# Substitutions in a nanobody against a Calditrichota pyrophosphokinase

The target is 2-amino-4-hydroxy-6-hydroxymethyldihydropteridine pyrophosphokinase from Calditrichota.

Target sequence: MIYYLSLGSNLGDRRQSLQRALDCLVRLGRLVRLSAVYESEPVGMENQPLFLNMLCILQSDLHPHRFLRKLKAFEVELGRRFASKWGPRIIDIDIVEYDGEVVASSILQIPHKEWERRNFVLIPFKALVPQFVTRTGKPIQLLVEKSPDKSRVNIIFERIY

Starting nanobody (VHH), numbered sequentially along the chain: QVQLVQSGGGLVQAGGSLRLSCAASVRTFSKYGMGWYRQAPGKQRELVADISSSGSTNYADSGKGRFTISRDNAKNTVYLQMNRLKPEDTAVYYCHANDEERKRGFAWGQGTQVTVSS

This is the structural model for those sequences.
């Protein structure tokens, strides 16, 4: 299966956190493509620091729910090195989309229910897969143009490594 | 939903001490992990110290041995005692709260400036 993953970090050495997350992800499959790294304004809660965000494409044979459990374990593992068990997460890893059947369970939604409305996903996604078309036939270009999100998302590193 | 109000910052000479306070507006403060973070100009926000709902503490190397985090659940307040302050400790300090039971729902305080002059 081909998974489209969004990675984010807004604490400490944000670039290193993204690199460590990618190092974990290679234990689950093959990294097919990596986007540039973007800096984005946080959405929602006040006083949050700026995020670094990127997208990656991972080929994996893991079923979506087992794949999710592995991803959540990585977030804990990476966070444990730098913060308390229950502090703000050092790294966020989200499943945006994959090439299998729609998943709609209490713990997992694929496609991710918010990804079409978030610039920090849309902008790296368009750059990485400019010909992507959603399951409802919408080109990624249209999603970017029509995005209700006003947050700034700017490229900051051409390559994560 | 959770509001955090910080106090206790300011200007101090190197070698001095400050105590930061962060009061939470929440009914179940005892269920929250609390932390102190700092951000110097042009730098990333990073952990200084945190304390779990059960009182377990963790310290970043930069303040280990000089800084002490504590909590008073009766007052819904977390403290950071900072001793032997150095110019490198100059930053905006932020309080953070996280609901340990729900493993979600967090808040940041407004920030408090600490300036250590040489």
């Amino acid at each position: 299966m081909i998974y489209y993953l969004s990675l984010g970090s807004n604490l400490g050495d944000r670039r290193q956190s993204l690199q460590r997350a990618l190092d974990c992800l290679v234990r689950l499959g093959r990294l097919v493509r990596l986007s540039a790294v973007y800096e984005s304004e946080p959405v929602g809660m006040e006083n949050q620091p700026l995020f670094l965000n990127m997208l990656c494409i991972l080929q994996s044979d893991l079923h979506p729910h087992r794949f999710l459990r592995k991803l959540k374990a990585f977030e804990v593992e990476l966070g444990r090195r730098f913060a308390s068990k229950w502090g703000p997460r050092i790294i966020d890893i989200d499943i945006v989309e994959y090439d299998g059947e729609v998943v709609a369970s209490s713990i997992l939604q694929i496609p991710h229910k918010e990804w079409e409305r978030r610039n920090f996903v849309l902008i790296p996604f368009k750059a990485l897969v400019p010909q992507f078309v959603t399951r409802t036939g919408k080109p990624i270009q249209l999603l970017v143009e029509k995005s209700p999100d006003k947050s700034r998302v700017n490229i900051i590193f051409e390559r994560i490594y | 939903q959770v509001q955090l109000v910080q106090s206790g910052g300011g200007l101090v000479q190197a070698g001095g001490s400050l105590r930061l306070s962060c009061a939470a507006s929440v009914r179940t403060f005892s269920k929250y992990g609390m932390g102190w973070y700092r951000q110097a100009p042009g730098k990333q926000r990073e952990l200084v110290a945190d304390i779990s709902s059960s009182g377990s503490t963790n310290y970043a190397d930069s303040g280990k041995g000089r800084f002490t985090i504590s909590r008073d659940n009766a007052k819904n307040t977390v403290y950071l005692q900072m001793n032997r302050l150095k110019p490198e400790d100059t930053a905006v300090y932020y309080c953070h709260a996280n609901d340990e039971e729900r493993k979600r729902g967090f808040a940041w305080g407004q920030g408090t400036q600490v300036t250590v002059s040489s």

All structures and binding outcomes are computational predictions, and none has been measured.

## 1. H96→E and E100→Y

In the binder's CDR3, H96 packs against target P88 and E100 against target W86. Replacing them with glutamate and tyrosine is predicted to be strongly deleterious relative to the starting design. No reliable binding pose emerges. A carboxylate may be poorly suited to the nonpolar proline ring, although the two substitutions cannot be judged separately.

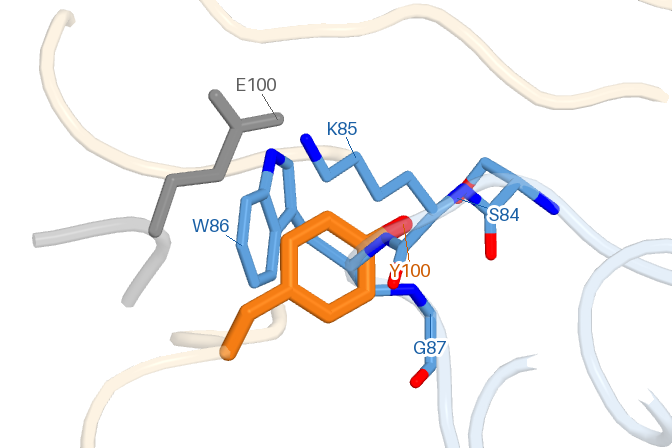
E100→Y is overlaid on the starting pose near target S84 to G87, with the old side chain gray, the new one orange and target residues blue. Here and below, any dashes link polar atoms that lie close in one sampled model; only those that persist from model to model count as bonds in the text.

## 2. N98→W and E100→I

Both CDR3 residues lie against target W86, and N98 also hydrogen-bonds to its backbone. This hydrophobic pair is predicted to be highly deleterious, leaving the starting design as the current lead. The binder cannot be placed with confidence, perhaps because a bulky indole cannot reproduce the small amide's bonding geometry.

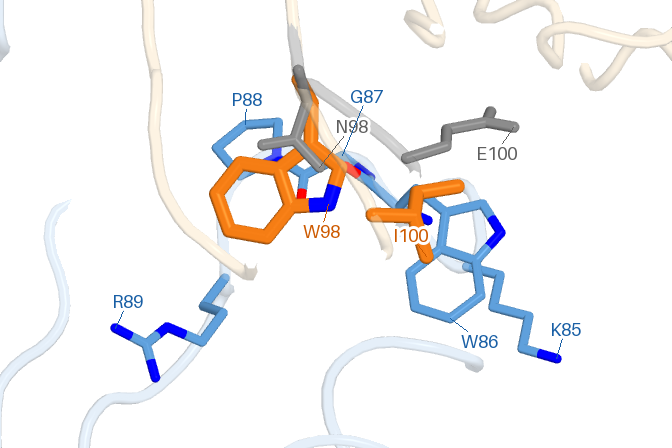
N98→W and E100→I are overlaid on the starting pose beside target K85 to R89.

## 3. D50→I and A107→M

D50 in CDR2 hydrogen-bonds to the side chain and backbone of target S84, while A107 in CDR3 grazes target M45. The predicted effect is severely deleterious, and the docking is uncertain. Isoleucine has no polar side-chain atoms, so losing the bonds to the serine is a plausible cause.

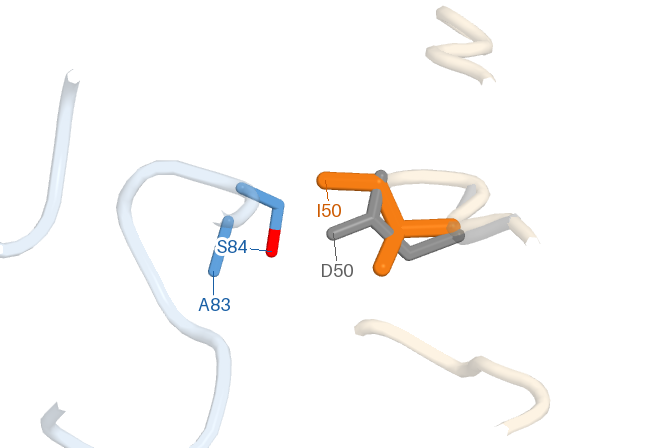
D50→I is superimposed on the starting pose near target A83 and S84.

## 4. H96→F and E100→L

This candidate puts nonpolar residues in place of binder H96, which contacts target P88, and binder E100, which contacts target W86. It is predicted to be strongly deleterious and yields no dependable complex. Phenylalanine can pack well against proline, so its extra bulk or the loss of polarity at either position may be responsible.

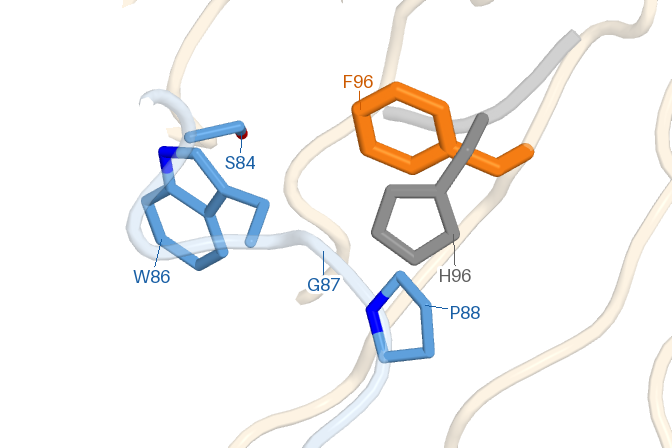
H96→F is shown with target S84, W86, G87 and P88.

## 5. D50→T and N98→H

Binder D50 hydrogen-bonds to target S84, and binder N98 to the backbone of target W86. Exchanging both for other polar residues is predicted to be highly deleterious. The new contacts cannot be assigned, but the result suggests that side-chain reach and geometry matter as well as polarity.

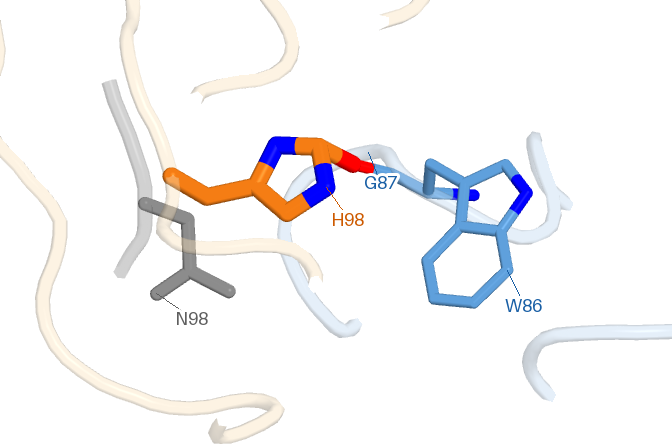
N98→H appears beside target W86 and G87.

## 6. E100→F and K103→I

Two charged CDR3 residues that rest against target W86 become hydrophobic. The change is predicted to be severely deleterious, with no well-defined pose. The original side chains may suit a partly exposed site, offering methylene groups to the indole while their charged tips stay solvated.

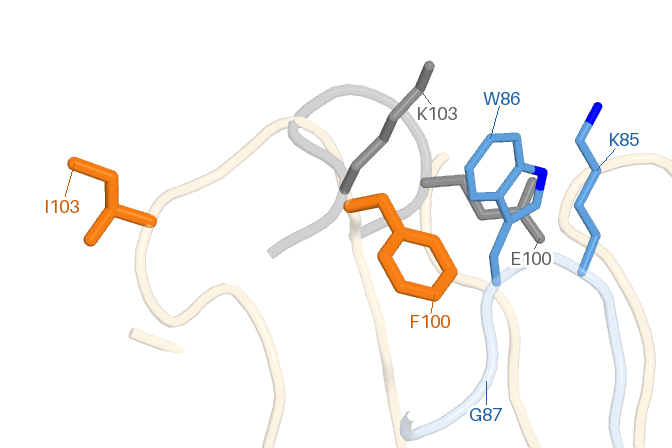
E100→F and K103→I are overlaid on the starting pose near target K85, W86 and G87.

## 7. N98→R and E100→G

Binder N98 and E100 both touch target W86, with N98 also bonding to its backbone. A strongly deleterious effect is predicted, so the starting design remains the current lead. The binding mode is unresolved. Arginine may be too long for the backbone bond, while glycine removes a packing side chain and could loosen CDR3.

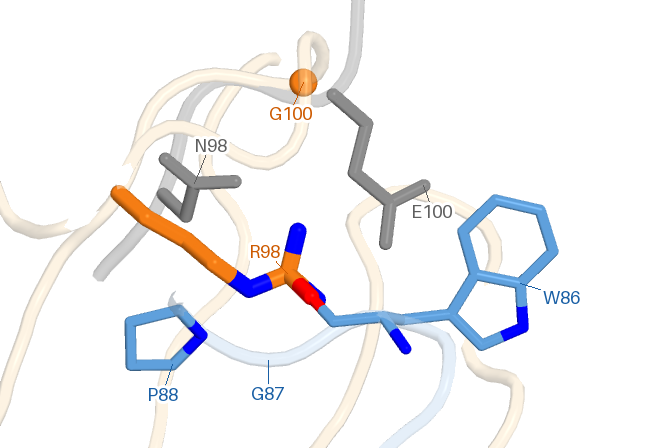
N98→R and E100→G are shown with target W86, G87 and P88.

## 8. S56→E and F106→A

S56 in CDR2 makes no persistent target contact, whereas F106 in CDR3 packs against target M45. The pair is predicted to be beneficial, and both substitutions are carried forward in the current lead.

E56 lies against target W86 and hydrogen-bonds to it through its own backbone, while A106 only brushes target M45. The pose shifts: binder L47 meets target S84, and binder D50 gains packing against target W86 and a bond to the G87 backbone. Binder Y37 loses its packing against target P88, as do binder N98 and E100 against W86. Closer engagement of this target loop by CDR2 probably outweighs those losses, although either substitution could drive the shift.

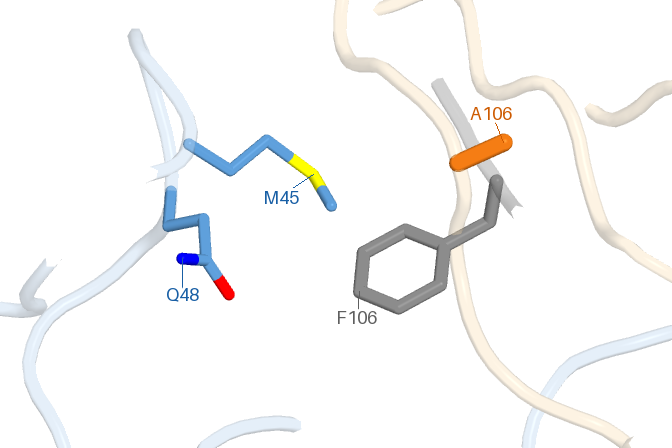
F106→A is shown near target M45 and Q48.

## 9. I51→P and A107→V

Binder I51 and A107 make only glancing contacts, with target W86 and M45 respectively. Against the current lead, the substitutions are predicted to be highly deleterious and are not retained.

The P51 backbone bonds to target S84, and V107 has no stable contact. In a shifted pose, binder Y37 and W108 meet target P88, and binder H96 meets target G87. However, the contacts that binder L47 and D50 gained in candidate 8 disappear. Proline may distort the adjoining strand, at a cost the new packing does not repay.

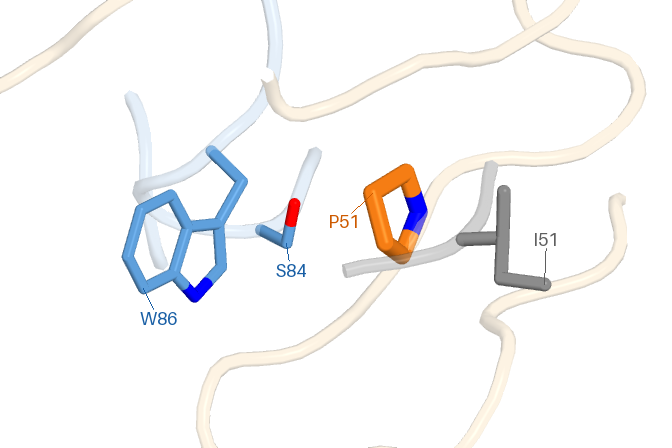
I51→P is shown near target S84 and W86, with the earlier binder overlaid on the new pose.

## 10. E56→V and K103→L

Binder E56 packs against and bonds to target W86. In the current lead, binder K103 bonds to the backbone of target K85 and shares a backbone hydrogen bond with target R89. The predicted outcome is severely deleterious, without a trustworthy pose. Leucine cannot replace lysine's side-chain bond, and β-branched valine may fit poorly beside the indole.

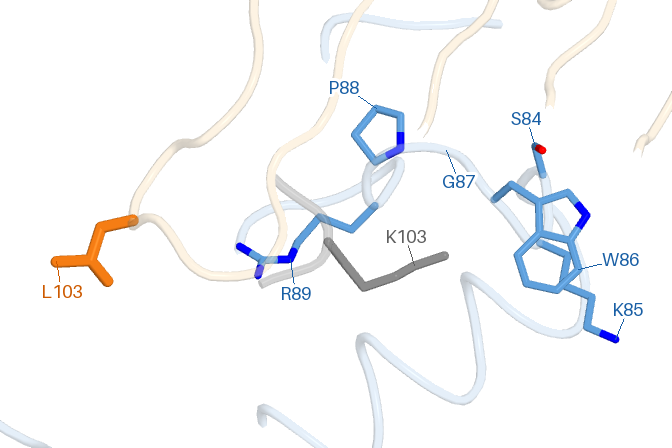
K103→L is overlaid on the current lead's pose beside target S84 to R89.

## 11. K103→I and G105→N

Binder K103 bonds to the backbone at target K85 and R89, while binder G105 lightly touches target M45 and P88. These substitutions are predicted to be strongly deleterious, leaving the binder's placement uncertain. Loss of the lysine amine or an altered CDR3 conformation could account for this.

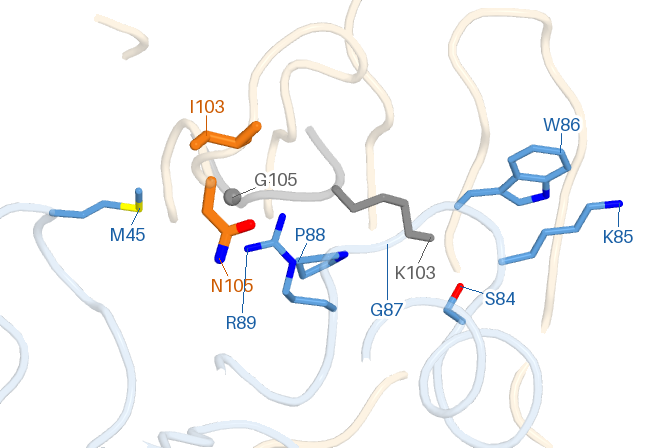
K103→I and G105→N are overlaid on the current lead's pose near target M45 and S84 to R89.

## 12. D50→L and H96→R

Binder D50 now bonds to target S84 and the G87 backbone and contacts W86, while binder H96 rests on target P88. Replacing both is predicted to be highly deleterious, and no credible complex results. Leucine forfeits the side-chain hydrogen bonds, and arginine may bury a charge against the proline.

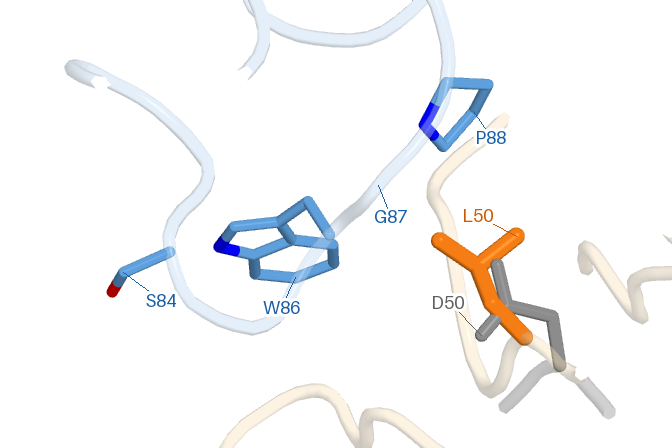
D50→L is shown with target S84, W86, G87 and P88.

## 13. D50→A and K103→W

Both binder residues hydrogen-bond to one target loop, D50 at S84 and G87, and K103 at K85 and R89. The prediction is severely deleterious, with no reliable contacts to inspect. Alanine removes the carboxylate, and tryptophan may crowd the loop.

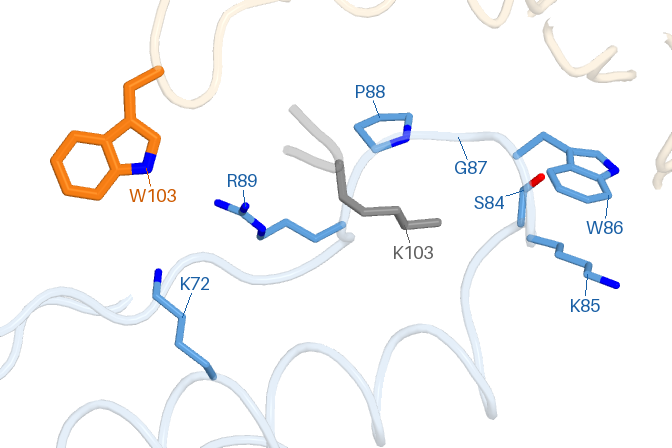
K103→W is superimposed on the current lead's pose with target K72 and S84 to R89.

## 14. R104→F and A106→G

Binder R104 sits near the similarly charged target R89, and binder A106 grazes target M45. The candidate is predicted to be strongly deleterious and cannot be docked confidently. The contacts do not explain this, since removing charge repulsion might be expected to help. An effect on CDR3 shape is possible.

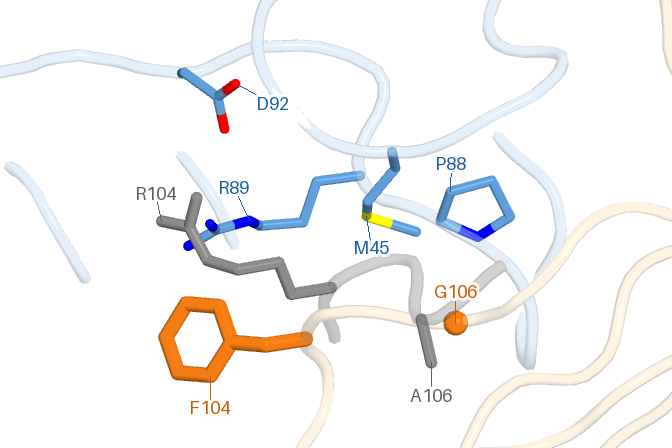
R104→F and A106→G appear with target M45, P88, R89 and D92.

## 15. D50→T and K103→W

Threonine replaces the binder aspartate that bonds to target S84 and G87, and tryptophan replaces the lysine that bonds to target K85 and R89. A highly deleterious effect is predicted, and candidate 8 remains the current lead. The pose is indeterminate. A hydroxyl may be a poor substitute for the carboxylate, or the tryptophan shared with candidate 13 may dominate both results.

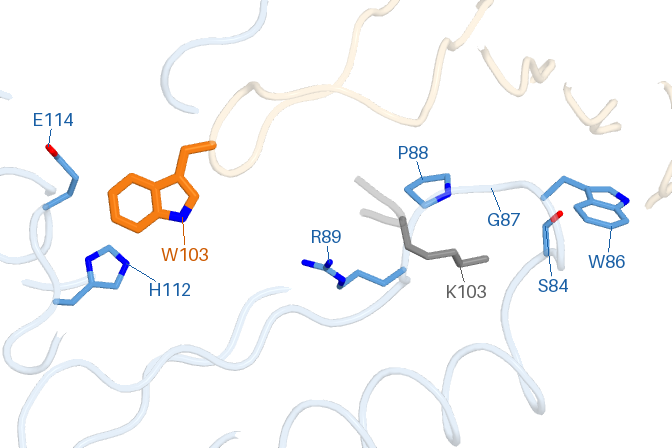
K103→W is overlaid on the current lead's pose with target S84, W86 to R89, H112 and E114.

## 16. H96→L and G105→T

Binder H96 contacts target P88, while binder G105 skims target M45 and P88. Together, the substitutions are predicted to be strongly beneficial, and both enter the current lead.

L96 keeps the contact with target P88, and T105 packs against target M45. Binder N58 gains contact with target K85, while binder W108 loses its packing against M45. Leucine plausibly offers proline a nonpolar partner without the charge of glutamate or arginine or the bulk of phenylalanine, and threonine adds surface that glycine lacks. Neither contribution is isolated.

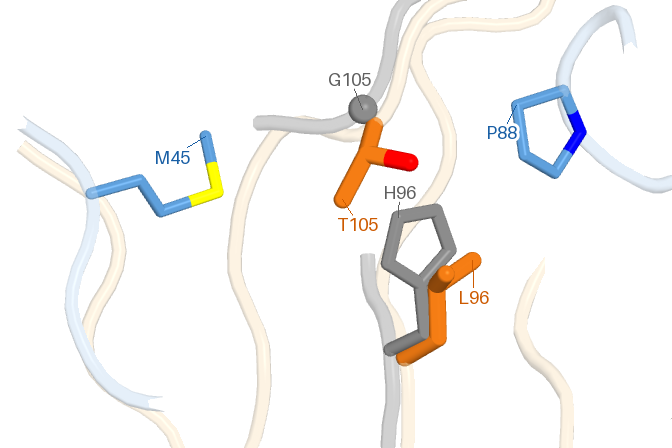
H96→L and G105→T are shown with target M45 and P88.

## Resulting design

Candidate 16 is the best overall. Its substitutions, S56→E, H96→L, G105→T and F106→A, are together predicted to be strongly beneficial relative to the start, and the interface is modelled with confidence.

Final sequence: QVQLVQSGGGLVQAGGSLRLSCAASVRTFSKYGMGWYRQAPGKQRELVADISSSGETNYADSGKGRFTISRDNAKNTVYLQMNRLKPEDTAVYYCLANDEERKRTAAWGQGTQVTVSS

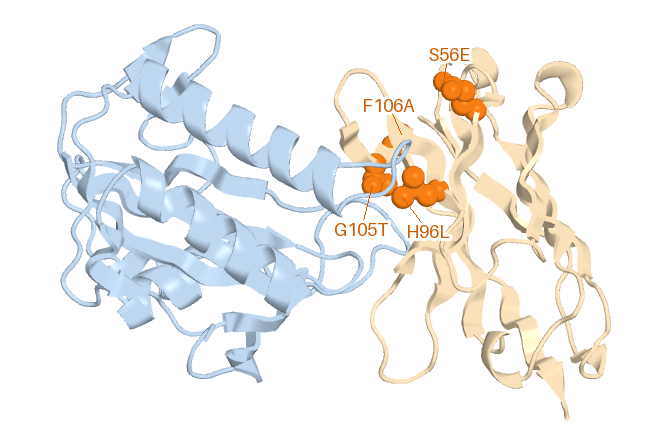
The whole complex is shown with the target pale blue, the binder pale orange and side chains that differ from the start as orange spheres.

## What the predictions favor

The predictions favor precise hydrogen bonding and compact packing along the target loop from S84 to R89. Short polar side chains suit binder positions 50 and 98: D50 bonds to target S84, and both D50 and N98 bond to the backbone of W86 and G87. Binder S52 and E56 lie against target W86, and the backbones of binder R102 and K103 bond to target R89. The favored combination also has an aliphatic residue at binder position 96 against target P88, and small residues at 105 and 106 near target M45.

The binder framework holds a second patch, where no substitutions are tested. Its Q44 bonds to target R14, R45 bonds to the target backbone at G12 and N47, and Y37, R45 and W108 surround target L11.

The predictions disfavor pairs that replace binder D50, N98, E100 or K103, put a charge or phenylalanine at 96, introduce proline at 51, or combine F104 with G106. Because all substitutions come in pairs, these cautions apply most firmly to the combinations tested.